Client: The target is an ADF-H domain-containing protein from Trichoplax, with this sequence: MTSGVTLGENVLSTYDDCQLRHKYKFILFKLNDNKTQIVVEDAVTEGSYEDLLARLPEDDGRFAVYDFQYFTADGGERNKLVLIAWVPDTAKIKVKMVYASSKENLKKELNGIHLHVQATDKDELDKDDILSKLSAGGSK
The starting binder is a 68-residue minibinder: MTEREYERRLERLEERAYRVEQYIRRLYEEYGDDDDKNPEFIALSRRAFRRLLRLQNMIDDLEFEFAQ

Predicted structure:
């Protein structure tokens, strides 16, 4: 599923600051009011994964990129970017359709995302589950 | 997995996701904009969206596996 939604002017530059410069711990994205563009809602330099989850509304969609830190089996520290598509059950069906169809538009433009997760509730965004997937796919 | 095996699995998942998407569009066309007023529509649409997102996650997981 794809949509005609485009990326707003600051999306790629904000993401580059996160990916290349490690400037942000996480970025929140949303659709603009007329649902024609994905825009940066906030870019957070210091924040926890729990802070990100607390920002996800119960009746609207969001996209987010979070910079996960974890240790490999050999003790190496890694940072991996995860793209989250938040499509909660209680959002209107039109909203859910636009967010679900727009995820691919964002995914195509964001290089260096290690893992993609789409969730309807916060149980699907459990930190340990994501970390398990990241470490299972990691290098030595 | 081989590239050919990957492509077959991807195509099959994309076809399933497409069919679920079309079902959701038909639900919306039949019930319209007032999805918070009909309990049956609410239940059907939530179930269908959960299935769509699960299929999209399976596609993402397959792509991740192949890229390893």
């Amino acid at each position: 599923m794809t949509s005609g939604v485009t990326l707003g002017e600051n999306v790629l530059s904000t993401y580059d600051d996160c990916q290349l410069r490690h400037k942000y711990k996480f970025i929140l994205f949303k659709l603009n009011d007329n649902k024609t563009q994905i825009v940066v809602e906030d870019a957070v330099t210091e924040g926890s994964y729990e802070d990100l989850l607390a920002r996800l509304p119960e009746d609207d969609g969001r996209f987010a990129v979070y910079d996960f830190q974890y240790f490999t089996a050999d003790g190496g520290e890694r940072n991996k970017l995860v793209l989250i598509a938040w499509v909660p059950d209680t959002a209107k069906i039109k909203v859910k359709m636009v967010y679900a169809s727009s995820k691919e538009n964002l995914k195509k433009e964001l290089n260096g995302i290690h893992l993609h997760v789409q969730a309807t509730d916060k149980d699907e965004l459990d930190k340990d589950d994501i970390l398990s997937k990241l470490s299972a796919g990691g290098s030595k | 997995m081989t590239e050919r095996e990957y492509e077959r699995r991807l195509e099959r998942l994309e076809e399933r996701a497409y069919r679920v998407e079309q079902y959701i569009r038909r639900l919306y066309e039949e019930y319209g904009d007032d999805d918070d007023k009909n309990p049956e529509f609410i239940a059907l649409s939530r179930r269908a969206f959960r299935r769509l997102l699960r299929l999209q996650n399976m596609i993402d997981d397959l792509e991740f596996e192949f890229a390893q």
Every interface here is a model's output, and every binding verdict is a prediction scored from such models, not a measurement. The first round has two substitutions on the binder's second helix, N to D at position 57 and E to V at position 63. N57 hydrogen-bonds to the backbone of the target's Q118, and E63 forms a salt bridge with the target's K107. Compare this variant with the parent, meaning the best design so far: which binds the target more tightly?

Consultant: The parent does, by prediction, so neither substitution is kept. D57 still hydrogen-bonds to Q118, though no longer to its backbone, and V63 has no steady contact. Losing the charge pair with K107 probably hurts, but the two changes can't be separated.

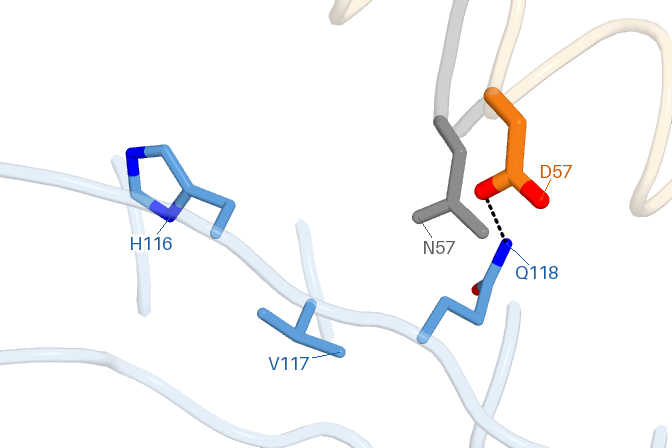
Close-up of N57D, with the old side chain gray, the new one orange and target residues H116, V117 and Q118 blue. The close-ups each come from a single predicted structure, whose polar contacts are dashed; the text counts only contacts that most of the models share.

Client: Next round: F to E at position 64, near the end of helix 2. F64 rests against the target's H114 and G137. Does this substitution give better predicted affinity than the parent has?

Consultant: No, poorer predicted affinity, and F64 stays. E64 only grazes H114 and L115. A charged side chain is likely a poor replacement for a greasy aromatic ring here.

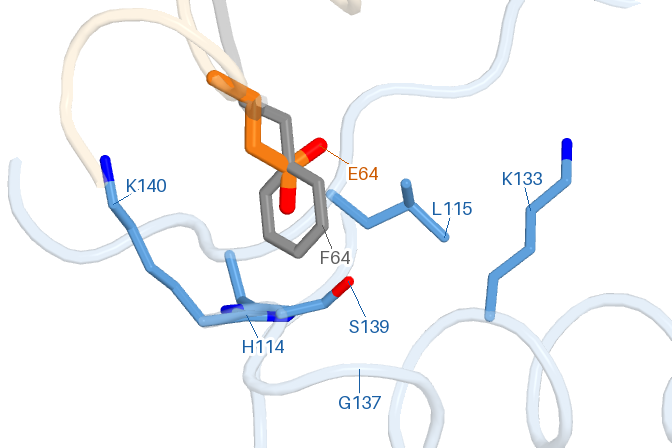
Close-up of F64E, with target residues H114, L115, K133, G137, S139 and K140.

Client: Now helix 1: E to Y at position 21. E21 touches only the target's M1. Does the substitution strengthen or weaken the modelled complex?

Consultant: It strengthens it, according to the predictions, and Y21 joins the parent. The tyrosine keeps M1 and adds M97 and S101. An aromatic ring plausibly suits the two methionines better than a charged carboxylate does. The gain comes even though binder D36 loses its salt bridge with K92.

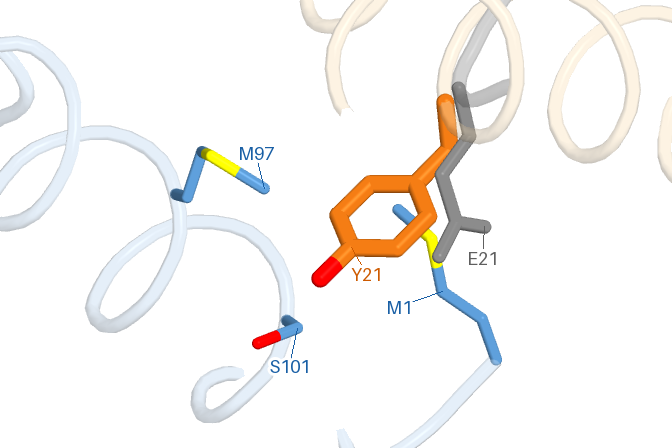
Close-up of E21Y, with target residues M1, M97 and S101.

Client: The same position again: Y to R at position 21, where Y21 now covers M1, M97 and S101. Is the variant better, worse or the same as the parent for binding the target?

Consultant: Much worse, by prediction, so Y21 stays. R21 just skims M1 and loses M97 and S101. Arginine is long, but its charge is probably a poor match for methionine. Nearby, binder R25 and Y28 also lose M97.

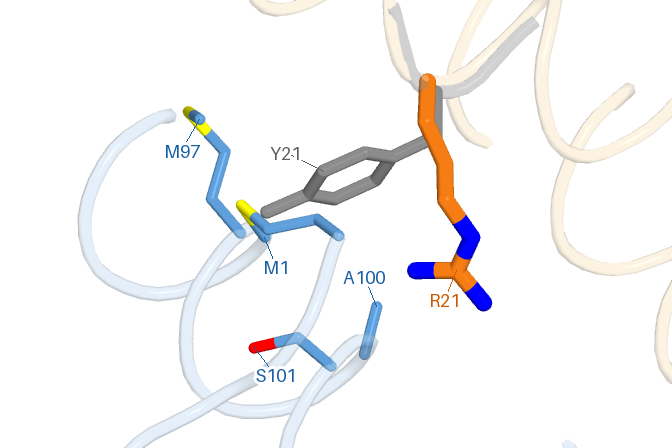
Close-up of Y21R, with target residues M1, M97, A100 and S101.

Client: Three substitutions together: R to L at position 25 and Y to K at position 28, both on helix 1, and D to E at position 60 on helix 2. R25 lies against M97; Y28 against I93, K94 and M97; D60 bridges K103 and K107 and touches H116. What is the expected binding outcome?

Consultant: Probably strongly diminished binding, and all three are dropped. L25 still meets M97, and E60 keeps both salt bridges, though it now sits near the target's E104. K28 loses the tyrosine's contacts and puts a positive charge beside K94. That repulsion is the likeliest problem, but no single change is isolated.

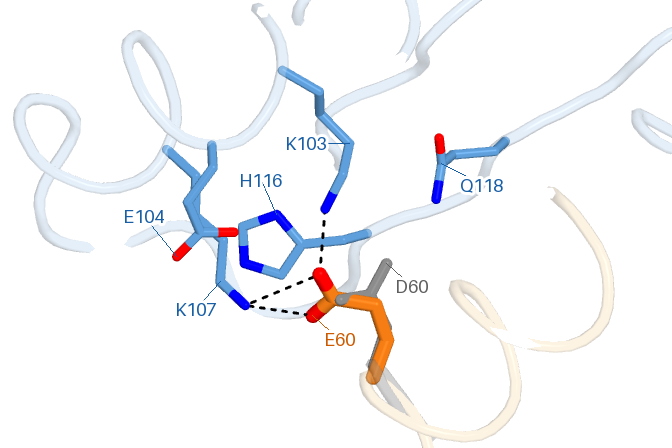
Close-up of D60E, with target residues K103, E104, K107, H116 and Q118.

Client: This round has F to L at position 49 and R to L at position 50, both on helix 2. F49 sits against I93, K96 and M97, and R50 forms a salt bridge with D89. Characterise the binding outcome.

Consultant: Unchanged binding, as far as the predictions can tell, and the parent stands. L49 keeps all three contacts, while L50 has no steady one. The binder also shifts on the target, so the lost salt bridge may be offset elsewhere. The contacts don't settle it.

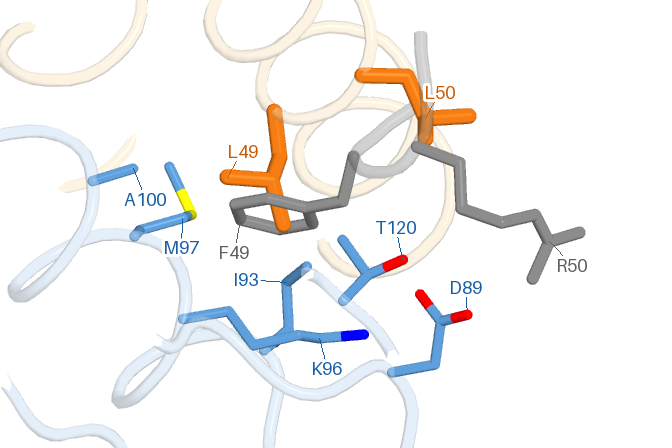
Close-up of F49L and R50L, with target residues D89, I93, K96, M97, A100 and T120.

Client: Next, R to A at position 46 on helix 2 and Q to E at position 68 in the tail. R46 hydrogen-bonds to the backbone of D89, though it also lies near the positive K96. Q68 touches G137. Which binds more tightly, variant or parent?

Consultant: The parent, by a wide predicted margin. A46 has no steady contact and E68 only brushes G137. Alanine is too short and nonpolar to replace arginine's hydrogen bond, which probably matters, although Q68E may contribute.

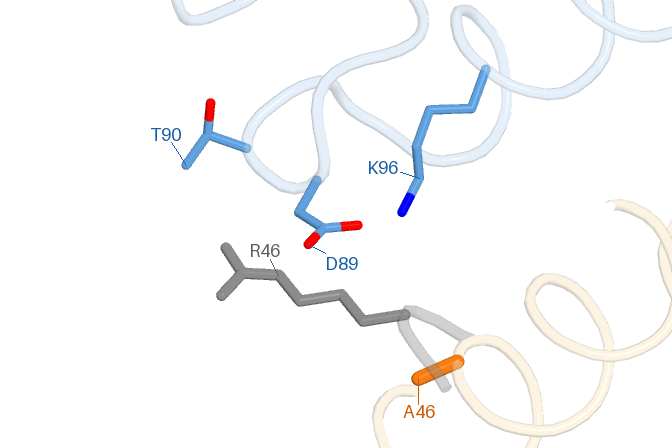
Close-up of R46A, with target residues D89, T90 and K96.

Client: Two more on helix 2: S to Q at position 45 and N to R at position 57. S45 makes only slight contact with I93, and N57 hydrogen-bonds to the backbone of Q118. Does the pair give better predicted affinity than the parent has?

Consultant: Yes, better predicted affinity, and both substitutions carry forward. Q45 hydrogen-bonds to K96. R57 keeps the bond to the Q118 backbone and adds a salt bridge with the target's E124. That opposite-charge pairing is a likely help, but the credit can't be divided between the two.

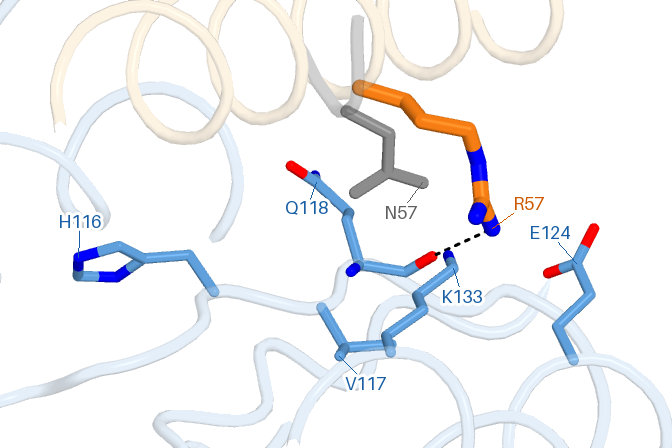
Close-up of N57R, with target residues H116, V117, Q118, E124 and K133.

Client: Back to helix 1: Y to Q at position 21, where Y21 touches M1, M97 and S101. Does this strengthen or weaken the modelled complex?

Consultant: It weakens it, by prediction, so Y21 remains. Q21 makes only slight contact with M1. Glutamine is uncharged, so charge isn't the only issue; losing the aromatic surface probably matters too.

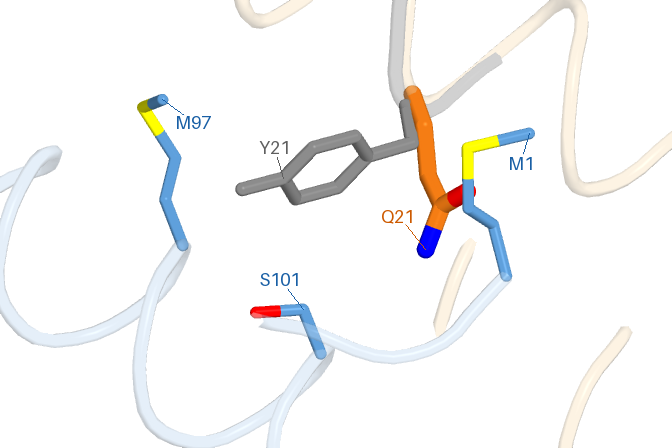
Close-up of Y21Q, with target residues M1, M97 and S101.

Client: Another three: R to Q at position 25, D to E at position 33 in the loop between the helices, and R to Y at position 50. R25 lies against M97. D33 sits by K92 and hydrogen-bonds to the backbones of I93 and K94. R50 bridges D89. Better, worse or the same as the parent?

Consultant: Worse, by prediction, and none is kept. Q25 has no steady contact, E33 keeps only a hydrogen bond from its own backbone to K94, and Y50 swaps the salt bridge for a hydrogen bond to D89. Several polar contacts weaken at once, so the blame can't be assigned.

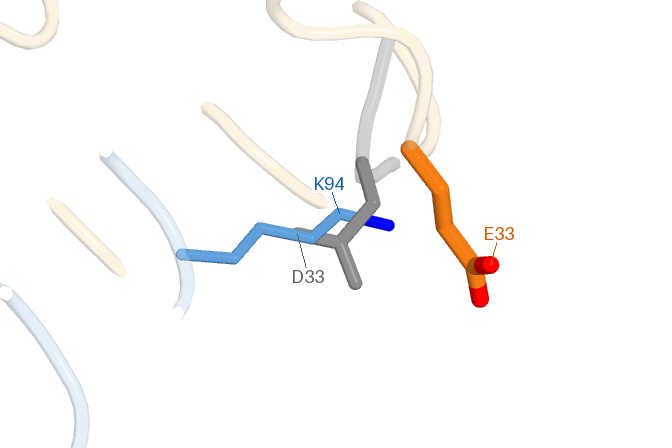
Close-up of D33E, the old binder laid onto the new pose, with target residue K94.

Client: Then Y to E at position 28, R to Y at position 46 and F to S at position 64. Y28 covers I93, K94 and M97; R46 now lies near K96, like charge by like charge; F64 rests against H114 and L115. What is the expected binding outcome?

Consultant: Probably severely diminished binding, and the parent stands. The model can't place this variant reliably, so there are no new contacts to interpret. Two aromatic contacts are removed together, which may explain much of it.

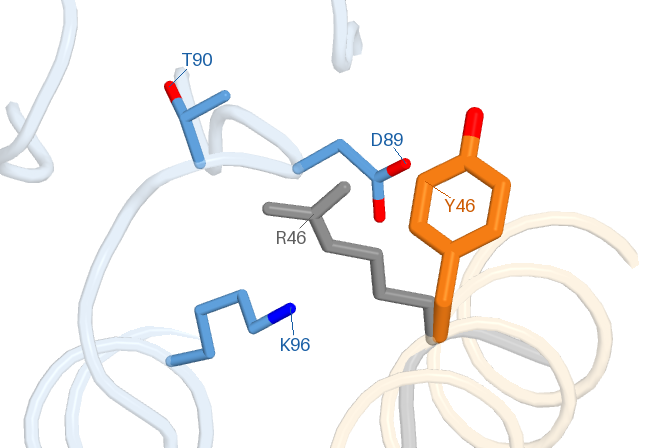
Close-up of R46Y, the variant laid onto the earlier design's pose, with target residues D89, T90 and K96.

Client: Two on helix 1: Y to E at position 21 and I to V at position 24. Y21 touches M1, M97 and S101, and I24 touches I93 and M97. Characterise the binding outcome.

Consultant: Impaired binding, by prediction, and both are dropped. E21 only grazes S101, while V24 keeps M97 but loses I93. Less nonpolar surface over this patch is the likely cause, with the shares unresolved.

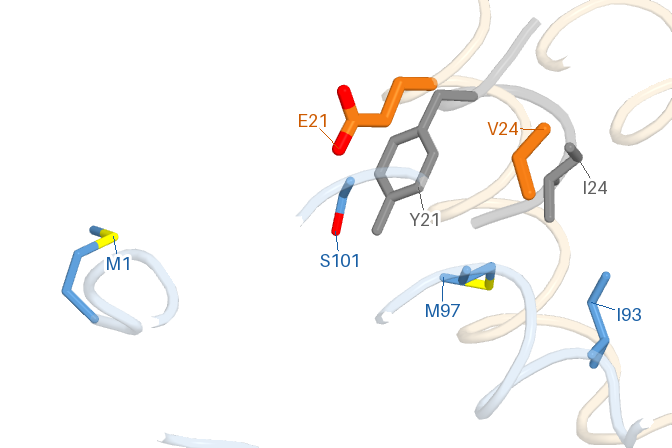
Close-up of Y21E and I24V, with target residues M1, I93, M97 and S101.

Client: Next, R to Q at position 25, R to H at position 46 and F to Y at position 64. R25 lies against M97, R46 is near K96, and F64 rests against H114 and L115. Which binds more tightly, variant or parent?

Consultant: The parent, by prediction. Q25 keeps M97 this time, H46 makes slight contact with D89 and K96, and Y64 only skims H114 and G137. The tyrosine's added polarity may suit that spot poorly, but three changes came together.

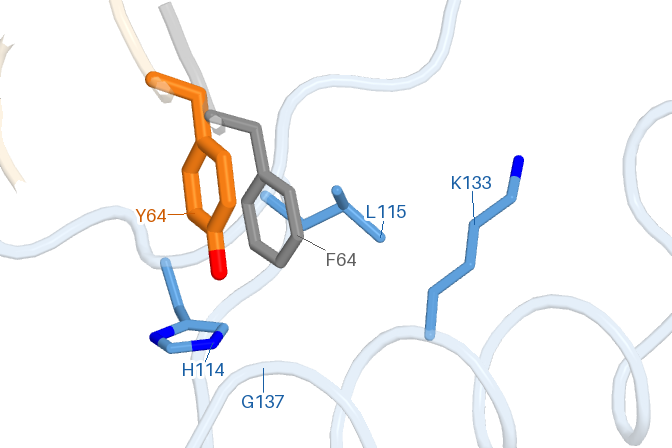
Close-up of F64Y, with target residues H114, L115, K133 and G137.

Client: One loop substitution: D to E at position 35. D35 has no steady contact. Does it give better predicted affinity than the parent has?

Consultant: No, about equal predicted affinity, so D35 stays. E35 reaches K92 and I93 and hydrogen-bonds to the I93 backbone, but D33 loses its own hydrogen bonds to the backbones of I93 and K94. The gain and loss plausibly cancel.

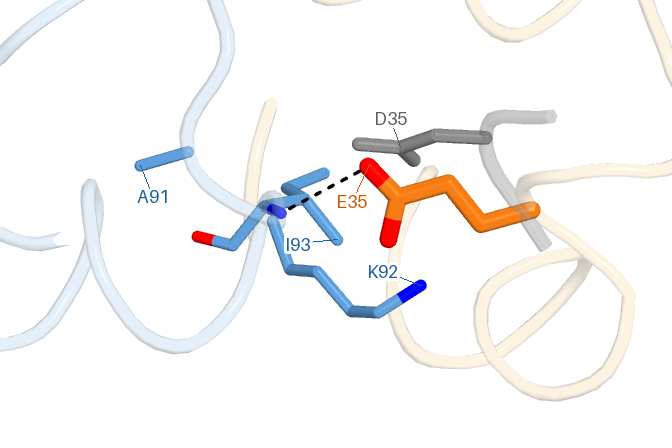
Close-up of D35E, with target residues A91, K92 and I93.

Client: Three on helix 2: F to Y at position 41, L to N at position 53 and Q to F at position 56. F41 touches I93, L53 touches V87 and Q118, and Q56 hydrogen-bonds to Q118 and to the backbone of A100. Does this strengthen or weaken the modelled complex?

Consultant: It strengthens it, by prediction, and all three join the parent. Y41 keeps I93, N53 hydrogen-bonds to Q118, and F56 covers M1, A100, K103 and Q118. The broad ring of F56 likely adds nonpolar contact, but nothing isolates its share.

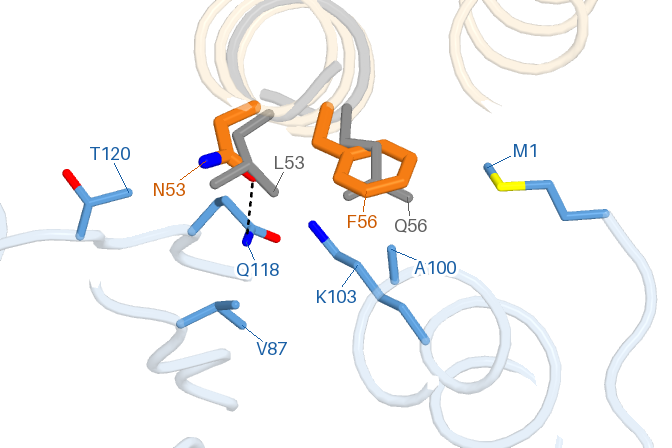
Close-up of Q56F and L53N, with target residues M1, V87, A100, K103, Q118 and T120.

Client: Then Y to F at position 41, Q to A at position 45 and R to K at position 50. Y41 and Q45 both touch I93, and R50 bridges D89. Better, worse or the same?

Consultant: The same, by prediction, and the parent is kept. F41 and A45 still touch I93, while K50 has no steady contact. The I93 contacts evidently don't need the tyrosine's hydroxyl or the glutamine's amide.

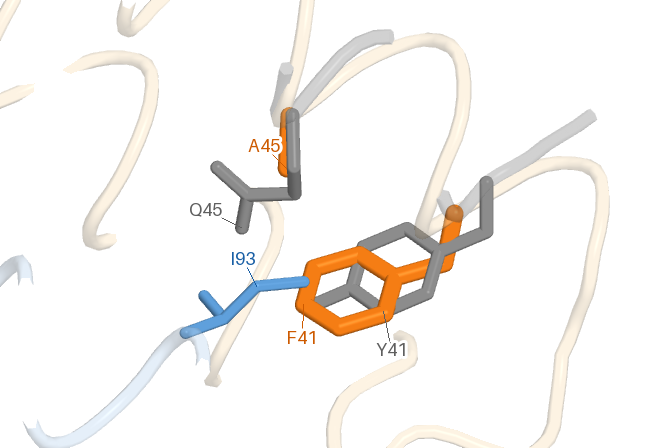
Close-up of Y41F and Q45A, with target residue I93.

Client: And E to R at position 30 on helix 1, where E30 has no steady contact with the target. What is the expected binding outcome?

Consultant: Probably unchanged binding, so E30 stays. R30 has no steady contact either, which fits the result.

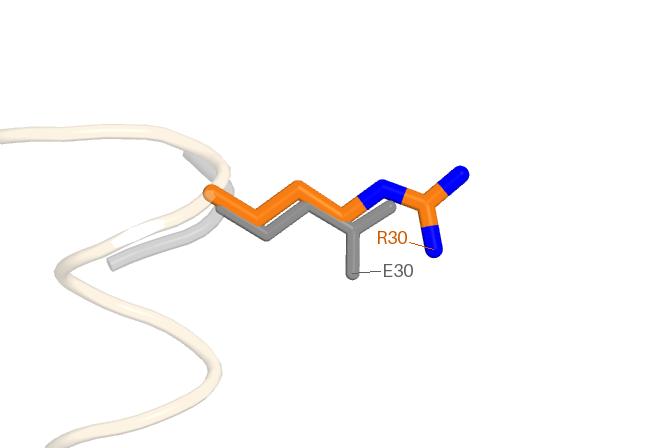
Close-up of E30R, with no target residue close enough to be drawn.

Client: Which design is best overall, then?

Consultant: The parent from the round that brought in Y41, N53 and F56. It also carries Y21, Q45 and R57, and is predicted to bind far better than the starting design. Its sequence: MTEREYERRLERLEERAYRVYQYIRRLYEEYGDDDDKNPEYIALQRRAFRRLNRLFRMIDDLEFEFAQ

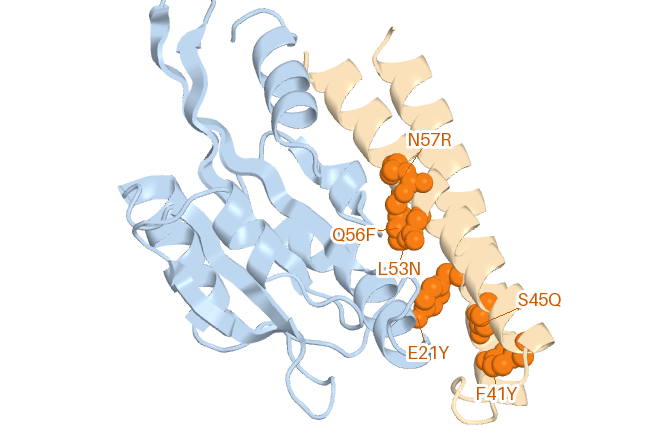
The whole final complex, target pale blue and binder pale orange, with side chains that differ from the start as orange spheres.

Client: What does this target want from a binder?

Consultant: The predictions favor an aromatic at position 21, over M1, M97 and S101. This is the clearest lesson: tyrosine beats glutamate, arginine and glutamine in single-substitution rounds. They also favor phenylalanine at position 64, against H114 and L115; glutamate alone is worse there, and serine and tyrosine appear only in losing groups.

Other lessons are less certain because changes came together. Tyrosine at position 28 looks worth keeping over I93, K94 and M97, since lysine and glutamate both appear in heavily losing groups. Phenylalanine at position 56 and arginine at position 57, which pairs with E124, arrive in winning groups. Acids at positions 60 and 63 suit the lysines K103 and K107, and arginine at position 46 looks safer than alanine, tyrosine or histidine.

Some positions are forgiving. The salt bridge from position 50 to D89 is lost in two rounds with no predicted net cost, and positions 30 and 35 tolerate the single changes tried. What to avoid is polar or charged replacements for the aromatics at 21 and 64, and, more tentatively, positive charge beside K94.